# Side-chain replacements in a minibinder for GDP-mannose pyrophosphatase

Target, GDP-mannose pyrophosphatase from Planctomycetaceae (possibly one domain of it): MELLHRGKFLELVRSGRWEFARRSNARAVVGILPVTVDDTILLVEQFRPAVETDVLELPAGLVGDEPGQPEEPPQQAAARELLEETGYESNDWLSAGRFSSSAGLTDETTFLFIARQCYQTGPGGGVGRESLRIHEIPRVEAASWLQARLKSGQLMDAKIWAALWFLDQNG

Starting minibinder, 65 residues: LSARERRYIRLRGRLGRLIRVLQHFQQELRQAEAAGDRERAAEARAKVEFLIEEVAETERAVAAV

A model of the two together, with the target as the first chain:
């Protein structure tokens, strides 16, 4: 494995003929589909410079990027990110598995969680970061709401659909 | 049910749940203070303050239906 370039947050590496990106200071991502006590789901929307548009996503964050906690368990990271981004907490977590982001481009993986019976304890919206827009959508309307957004050209993270499918299959 | 009736029922349900969560964190705050745990108390206090305001806002929304 050859290091080609090191940025502040990403490294470009090569293995044989294959070039890919990896994060300089994190090993994985967590993503959360929150289901509230009102039977709604929470999604976030934010501007992503890499694609130059707002993207609809699950609440998400890096594992182990909390100062002084490089060995943070993925579920603990997920709970922290859920609270920071949405203002919600949960005591009812399911693991939906581990997913690649784009294995031809990066070694990044995401631990995907369903957080059930979420309840609000804070305002959310992130801290010291760009604005997040939070969408609260009735669970029964989620599929049609997402399909309408997709039809209108809204860029969205595919893991939203994976999480919803998992939720529908496993409750 | 009409749309207005569904909204009222949802808001009443939300209000009841917010009150229960508020009561939980009020108890957490008392326990943290009795234990002398400043960090735990500060976290619980912030949640209590947020929830008090959220309950008040939800009460107003119920009254407006």
């Amino acid at each position: 494995m050859e290091l080609l370039h090191r940025g502040k947050f990403l490294e470009l590496v090569r293995s044989g003929r294959w070039e890919f990106a990896r994060r300089s200071n994190a090993r994985a991502v967590v993503g959360i589909l929150p289901v509230t006590v009102d039977d709604t789901i929470l999604l976030v929307e934010q501007f992503r410079p890499a694609v130059e548009t707002d993207v609809l996503e699950l609440p998400a964050g890096l594992v182990g990027d909390e100062p002084g906690q490089p060995e943070e368990p993925p579920q603990q990271a997920a709970a922290r990110e859920l609270l920071e981004e949405t203002g919600y907490e949960s005591n009812d977590w399911l693991s939906a598995g581990r997913f690649s982001s784009s294995a031809g481009l990066t070694d990044e993986t995401t631990f995907l969680f369903i957080a059930r019976q979420c309840y609000q304890t804070g305002p959310g919206g992130g801290v010291g970061r760009e604005s997040l827009r939070i969408h609260e959508i009735p669970r029964v309307e989620a599929a049609s709401w997402l399909q309408a957004r997709l039809k209108s050209g809204q860029l969205m993270d595919a893991k939203i659909w994976a999480a919803l499918w998992f939720l529908d299959q496993n409750g | 049910l009409s749309a207005r009736e569904r909204r009222y029922i949802r808001l009443r349900g939300r209000l009841g749940r917010l009150i229960r969560v508020l009561q939980h964190f009020q108890q957490e705050l008392r326990q943290a203070e009795a234990a002398g745990d400043r960090e735990r108390a500060a976290e619980a206090r912030a949640k209590v303050e947020f929830l008090i305001e959220e309950v008040a806002e939800t009460e107003r929304a119920v009254a407006a239906v």

The target site consisted mostly of loop residues (Val37, Asp38, Tyr88, Glu89 and the stretch from Tyr119 to Pro123), with Thr40 and Glu136 on strands. All structures and outcomes here were computed rather than measured, by modelling each complex and scoring its interface. Each variant was made from the best design so far and compared with it.

## Val21 to Ile

Val21 to Ile, in the binder's first helix, gave a predicted loss. Neither this variant nor the starting design could be placed reliably on the target, so no contact explained the difference.

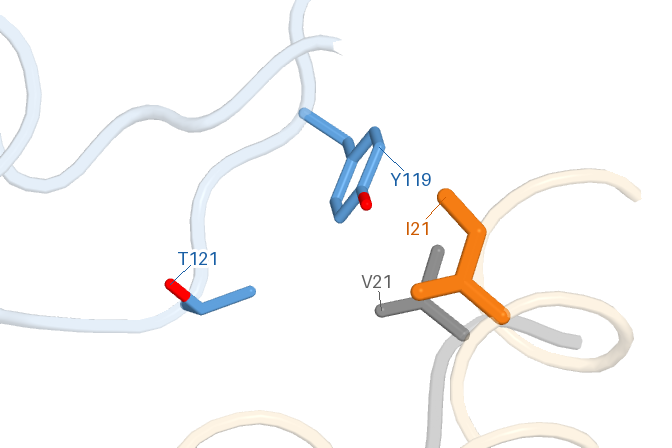
Val21 to Ile near target Tyr119 and Thr121, with the old side chain gray, the new one orange and target residues blue. In every panel, a dashed line is a polar contact in that particular model; the text goes by what most predictions agree on, which may be fewer bonds.

## Arg17 to Met, Lys47 to Ser, Phe50 to Leu

Arg17 to Met, with Lys47 to Ser and Phe50 to Leu in the second helix, was inferior by the score. Two positive charges and an aromatic ring were removed, but the binder's placement remained too uncertain to suggest a cause.

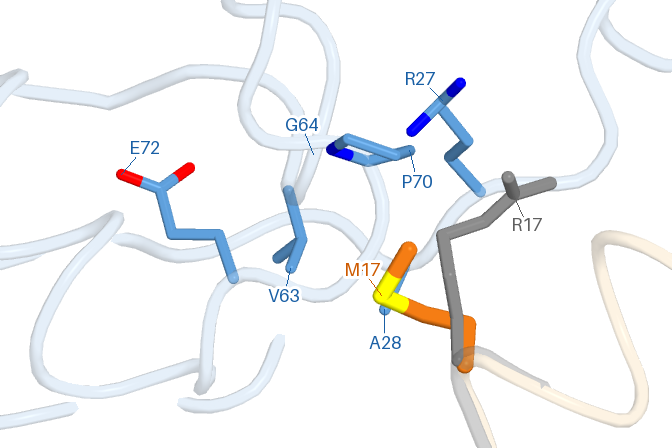
Arg17 to Met in an overlay, with target residues including Arg27, Val63 and Glu72.

## Phe50 to Gln

Phe50 to Gln was predicted to be damaging. A flexible polar amide replaced the hydrophobic ring, again without a dependable model of the contacts.

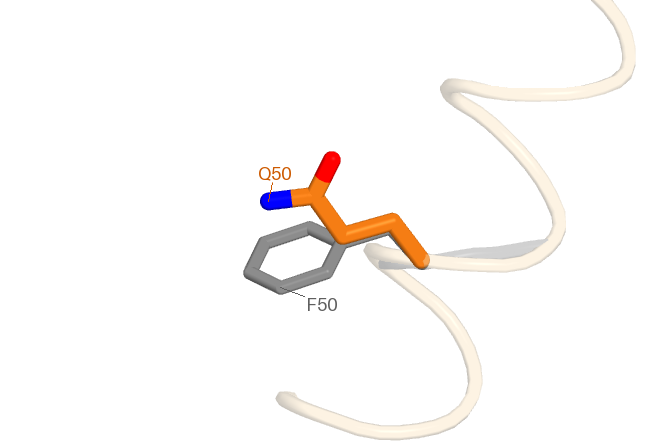
Phe50 to Gln in an overlay, with no target residue close enough to draw.

## Phe50 to Asn

Phe50 to Asn brought a predicted loss. The shorter amide also left the binding mode unresolved, and the starting design stayed the best so far.

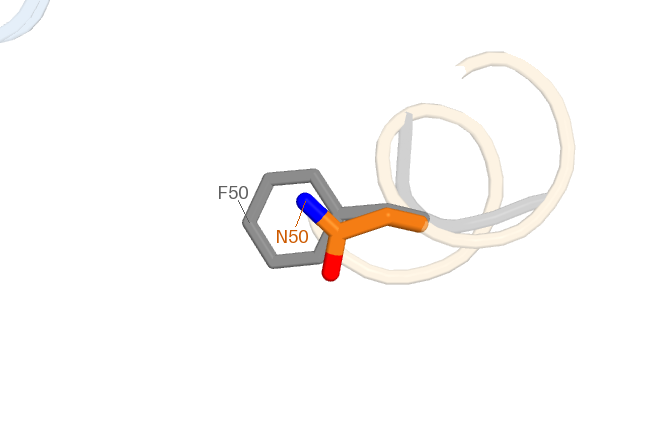
Phe50 to Asn in an overlay, with no target residue in drawing range.

## Glu54 to Leu

Glu54 to Leu, in the second helix, produced a large predicted gain and was carried forward. The complex was now modelled with confidence, with Leu54 resting against target Gln120. Leucine can cover the methylene groups of a glutamine without the cost of stripping water from a carboxylate, which may explain the gain.

The rest of the interface also became readable. The binder's Arg14 and Arg17 paired with target Asp38, and its Lys47 with target Glu89, while its Val21, Phe25 and Phe50 lay along the target's Tyr119 to Pro123 loop.

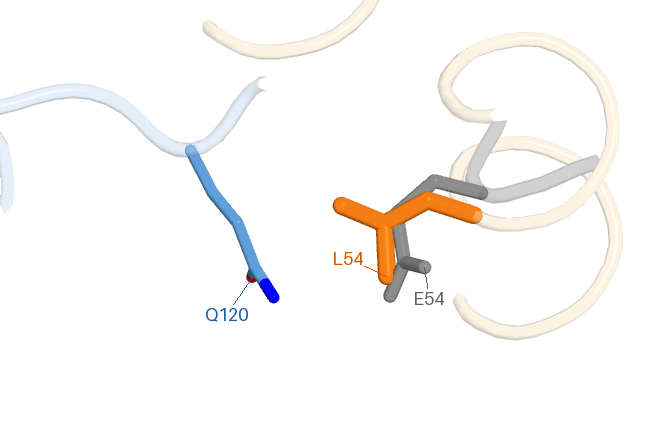
Glu54 to Leu beside target Gln120.

## Arg14 to Met, Phe25 to Trp, Lys47 to His

Together, Arg14 to Met, Phe25 to Trp and Lys47 to His were far inferior by the score, and the placement became unreliable. Arg14 had formed salt bridges with target Asp38 and Glu136, Lys47 had formed one with Glu89, and Phe25 had leaned on Tyr119 and Thr121. Methionine is uncharged and histidine mostly so, while tryptophan needs more room than phenylalanine. Lost charge pairing or crowding could have been responsible.

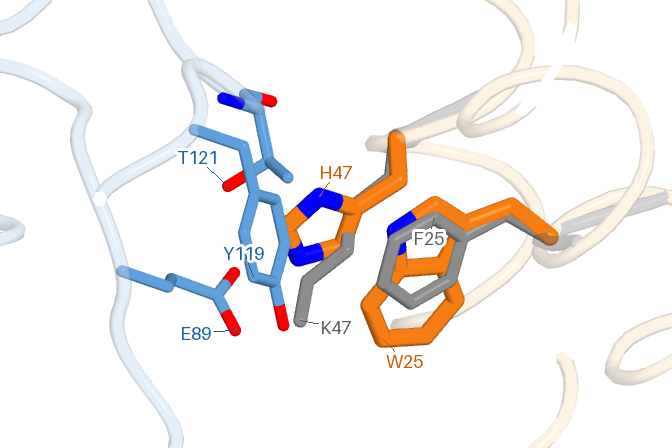
Lys47 to His and Phe25 to Trp, superimposed near target Glu89, Tyr119 and Thr121.

## Arg17 to Asn, Val21 to Arg, Lys47 to Leu

A large predicted loss followed Arg17 to Asn, Val21 to Arg and Lys47 to Leu, leaving no trustworthy arrangement of the complex. Val21 had sat against target Tyr119, where a long charged side chain may fit poorly. The replacements also removed the binder charges that positions 17 and 47 had offered to target Asp38 and Glu89, so no single one could be blamed.

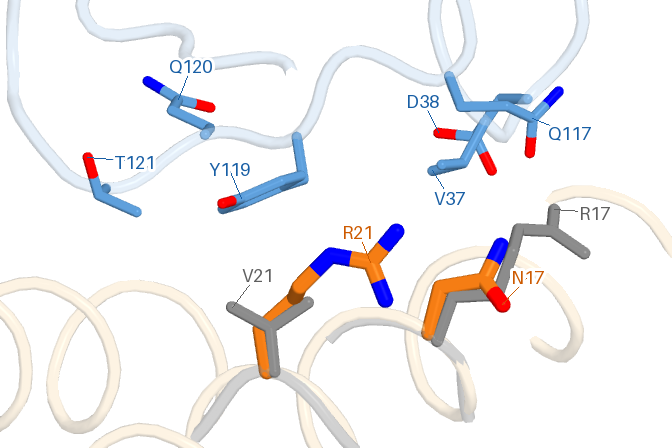
Val21 to Arg and Arg17 to Asn, superimposed near target Val37, Asp38 and Tyr119.

## Phe50 to Ile

Phe50 to Ile was inferior by the score. The ring had spanned target Gln120, Thr121, Gly122 and Pro123, whereas isoleucine reached only Thr121. The binder shifted, picking up contacts with target Val37 and Asn91 but losing the salt bridges from its Arg14 to Glu136 and its Arg17 to Asp38. A flat ring probably covered this glycine-containing loop better than a branched side chain could.

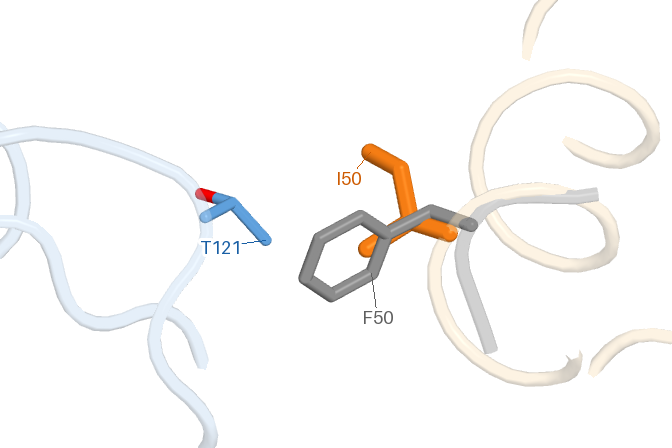
Phe50 to Ile in an overlay beside target Thr121.

## Lys47 to Asn, Phe50 to Ser, Leu54 to Phe

The combination of Lys47 to Asn, Phe50 to Ser and Leu54 to Phe was predicted to be severely damaging, and the binder had no well-defined position. These second-helix residues had held target Glu89 and the stretch from Gln120 to Pro123. Losing both the charge and the ring at position 50 plausibly undermined that surface, though the extra bulk at 54 may have contributed.

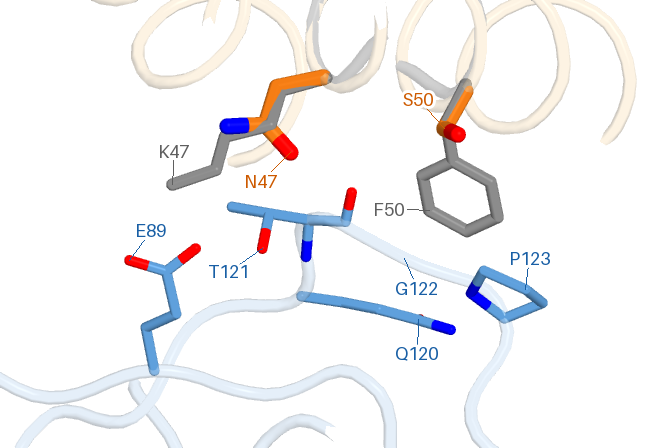
Phe50 to Ser and Lys47 to Asn, superimposed near target Glu89 and Gln120 through Pro123.

## Arg6 to Lys, Arg10 to Phe

Arg6 to Lys with Arg10 to Phe was predicted to be advantageous, and both were kept. Neither first-helix arginine had made a consistent target contact. Lys6 made none either, but Phe10 settled against target Asp38 and Thr40. The ring's added packing was the likelier source of the gain, although the pair was not separated.

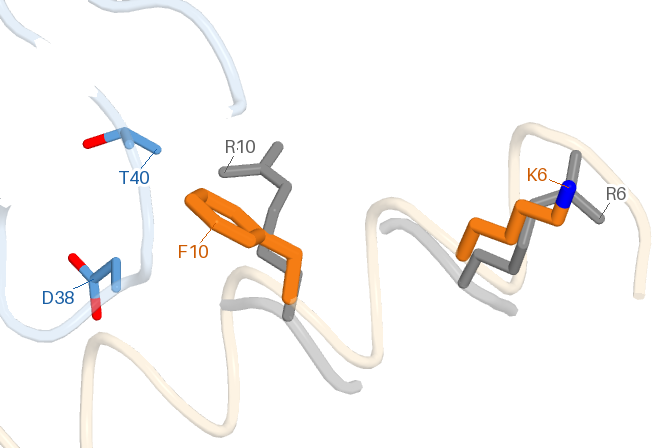
Arg10 to Phe and Arg6 to Lys, with target Asp38 and Thr40.

## Arg17 to Tyr, Lys47 to Tyr, Phe50 to Ser

Arg17 to Tyr, Lys47 to Tyr and Phe50 to Ser caused a large predicted loss, and the new contacts could not be assigned with confidence. Tyrosines could not reproduce the salt bridges to target Asp38 and Glu89, and serine was presumably too small to cover the loop beneath Phe50. Any of these could have mattered.

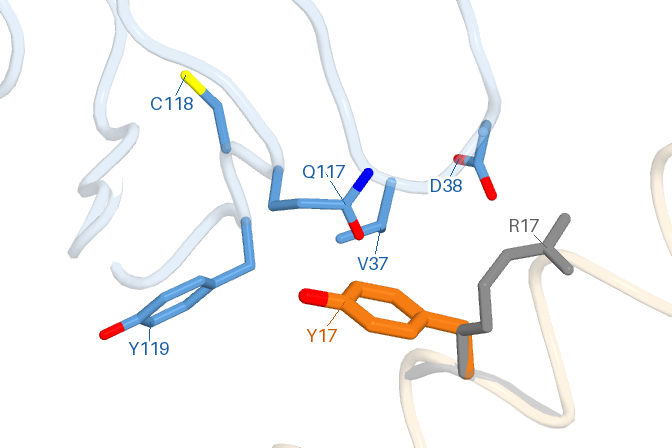
Arg17 to Tyr, superimposed near target Val37, Asp38 and Gln117 through Tyr119.

## Arg17 to Asn, Leu18 to Arg, Arg20 to Ile

The variant with Arg17 to Asn, Leu18 to Arg and Arg20 to Ile was superior by the score and became the best design so far. Asn17 preserved the arginine's packing against target Val37 and its hydrogen bond to that residue's backbone, and it traded the Asp38 salt bridge for a hydrogen bond. Arg18 hydrogen-bonded to target Gln120, whereas Leu18 had lacked a steady partner. Position 20 had no lasting target contact before or after.

The added hydrogen bond may have helped, but its effect was not isolated. Since Asn17 was accommodated here, the earlier loss that included it more likely arose from Val21 to Arg or Lys47 to Leu.

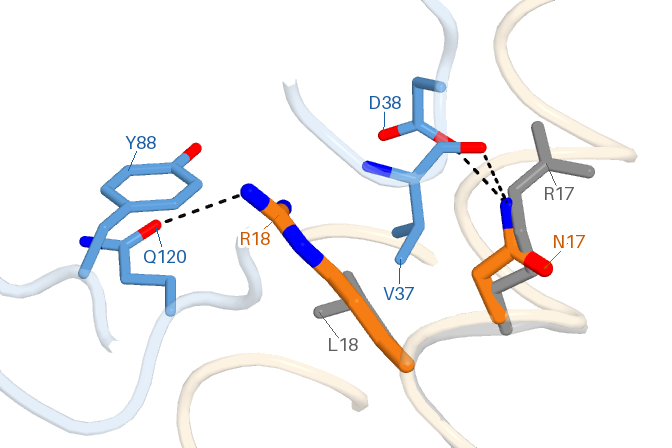
Arg17 to Asn and Leu18 to Arg, with target Val37, Asp38, Tyr88 and Gln120.

## Phe50 to Arg

Phe50 to Arg was predicted to be highly damaging. The binder adopted a different orientation, with Arg50 hydrogen-bonding to the backbone of target Thr121 and lying against Pro123. That polar contact apparently could not substitute for the ring's broad coverage of the loop.

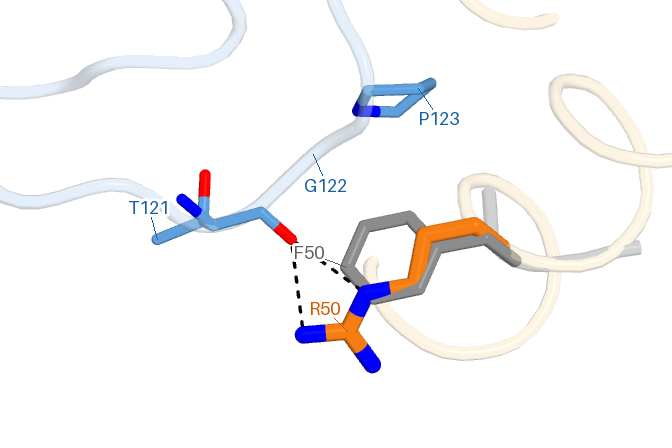
Phe50 to Arg in an overlay with target Thr121, Gly122 and Pro123.

## Gly13 to Tyr, Val21 to Tyr, Lys47 to Gln

With Gly13 to Tyr, Val21 to Tyr and Lys47 to Gln, the design was far inferior by the score and could not be positioned reliably. Gly13 had grazed target Asp38, and Val21 had met Tyr119. Large rings at these small positions may have crowded the interface, while glutamine removed the charge facing target Glu89.

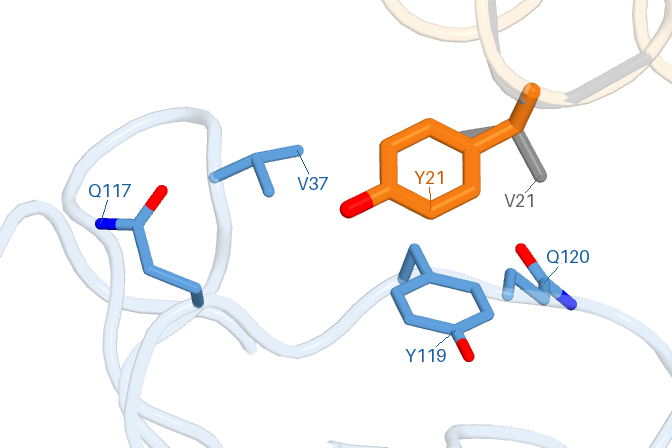
Val21 to Tyr, superimposed near target Val37, Gln117, Tyr119 and Gln120.

## Phe25 to Tyr, Lys47 to Arg, Leu54 to Phe

Phe25 to Tyr, Lys47 to Arg and Leu54 to Phe led to a large predicted loss. Yet all three retained their target partners, and Tyr25 added a hydrogen bond to target Tyr119. The binder's Arg18 did lose its hydrogen bond to Gln120, perhaps disturbed by the bulkier Phe54 against the same target residue. The contacts did not fully explain so large a drop.

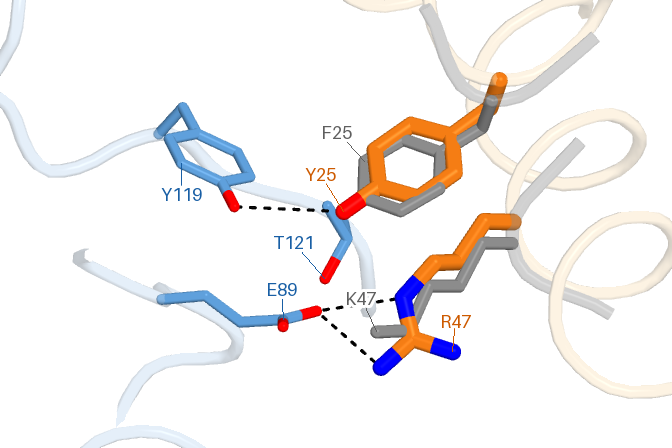
Phe25 to Tyr and Lys47 to Arg, with target Glu89, Tyr119 and Thr121.

## Phe50 to Gln, with Leu54 present

In this background, Phe50 to Gln was far inferior by the score. Gln50 made no consistent target contact, and the binder sat differently. As with isoleucine and arginine, removing the ring moved the binder, suggesting that Phe50 helped set its orientation.

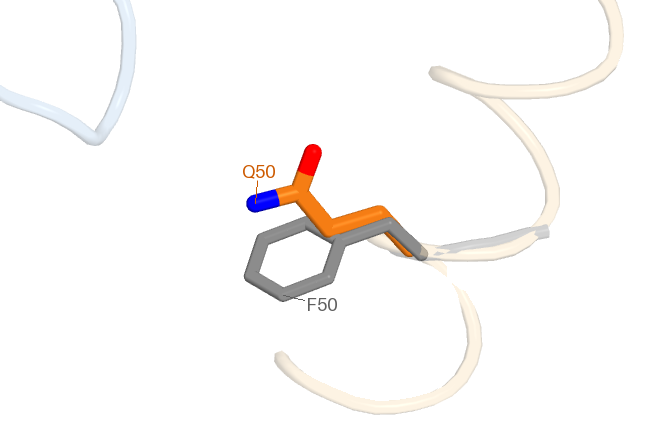
Phe50 to Gln in an overlay, with no target residue near enough to show.

## Phe10 to His

Phe10 to His gave a predicted loss. The smaller, more polar ring only brushed target Asp38 and Thr40, where phenylalanine had packed against both. This single replacement supported the idea that packing at position 10 was useful.

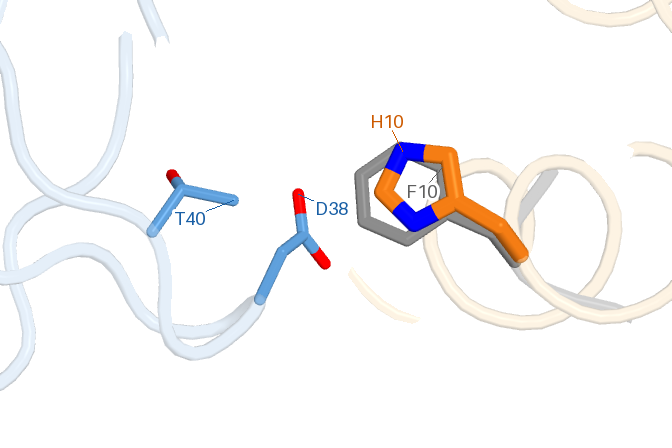
Phe10 to His beside target Asp38 and Thr40.

## Leu1 to Met, Gly13 to Lys, Gln31 to Glu

Leu1 to Met, Gly13 to Lys and Gln31 to Glu were predicted to be tolerated, leaving the score about level, and were not retained. Binder positions 1, at the terminus, and 31, in the first helix, had no steady target partners in either form. Lys13, like the glycine, only skimmed target Asp38, so a nearby opposite charge was not enough to create a salt bridge.

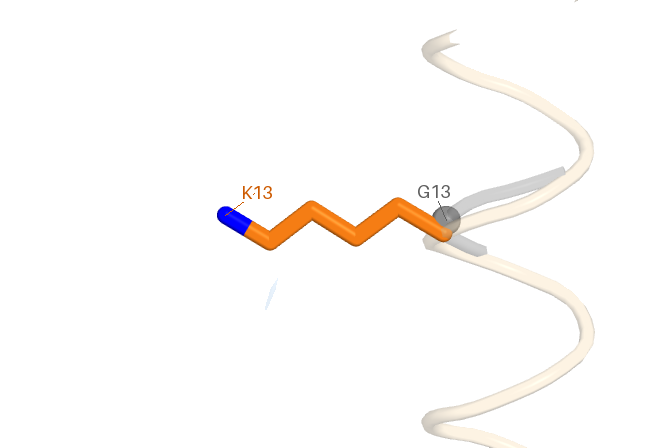
Gly13 to Lys, with no target residue close enough to draw.

## Lys47 to Gln, Leu54 to Asn

Lys47 to Gln with Leu54 to Asn was predicted to be damaging. Gln47 reduced the salt bridge with target Glu89 to a hydrogen bond and gave up the packing against Thr121, while Asn54 made only glancing contact with Gln120. Either change could account for the loss.

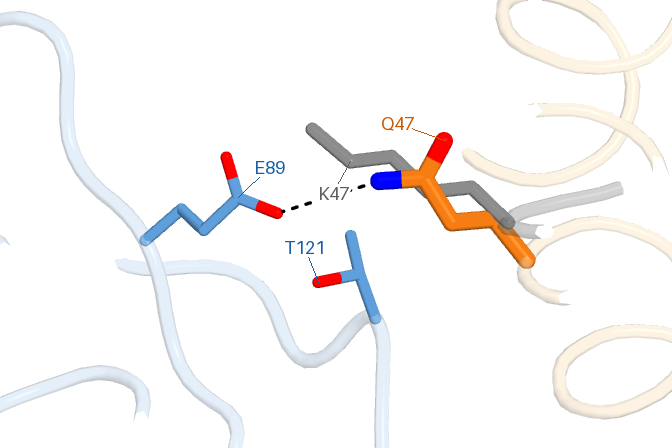
Lys47 to Gln beside target Glu89 and Thr121.

## The best design and what this target wants

The best design overall was: LSAREKRYIFLRGRLGNRIIVLQHFQQELRQAEAAGDRERAAEARAKVEFLIELVAETERAVAAV

It carried Arg6 to Lys, Arg10 to Phe, Arg17 to Asn, Leu18 to Arg, Arg20 to Ile and Glu54 to Leu. It was far superior to the start by the score, with a confidently predicted interface.

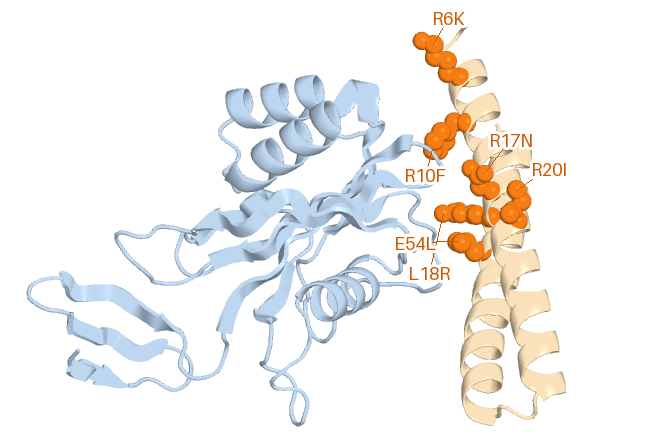
The final complex, with the target pale blue, the binder pale orange and side chains that differ from the start as orange spheres.

The predictions favored hydrophobic cover for the target's Tyr119 to Pro123 loop: phenylalanine at binder position 50, leucine at 54, a compact valine at 21 and phenylalanine at 25. They also favored phenylalanine at 10, against target Asp38 and Thr40. Single replacements gave the clearest support at 10, 50 and 54.

Around that packing, the favored design matched polar groups to specific partners. Its Arg14 paired with target Asp38 and Glu136, and its Lys47 with Glu89, while its Asn17 hydrogen-bonded to Val37 and Asp38, and its Arg18 to Gln120. These preferences were less certain, because the positions changed only in combinations.

The predictions argued against glutamate at 54 and against polar or branched substitutes for Phe50. They also disfavored combinations that removed the positive charge at 14 or 47, or enlarged the side chains at 21, 25 or 54.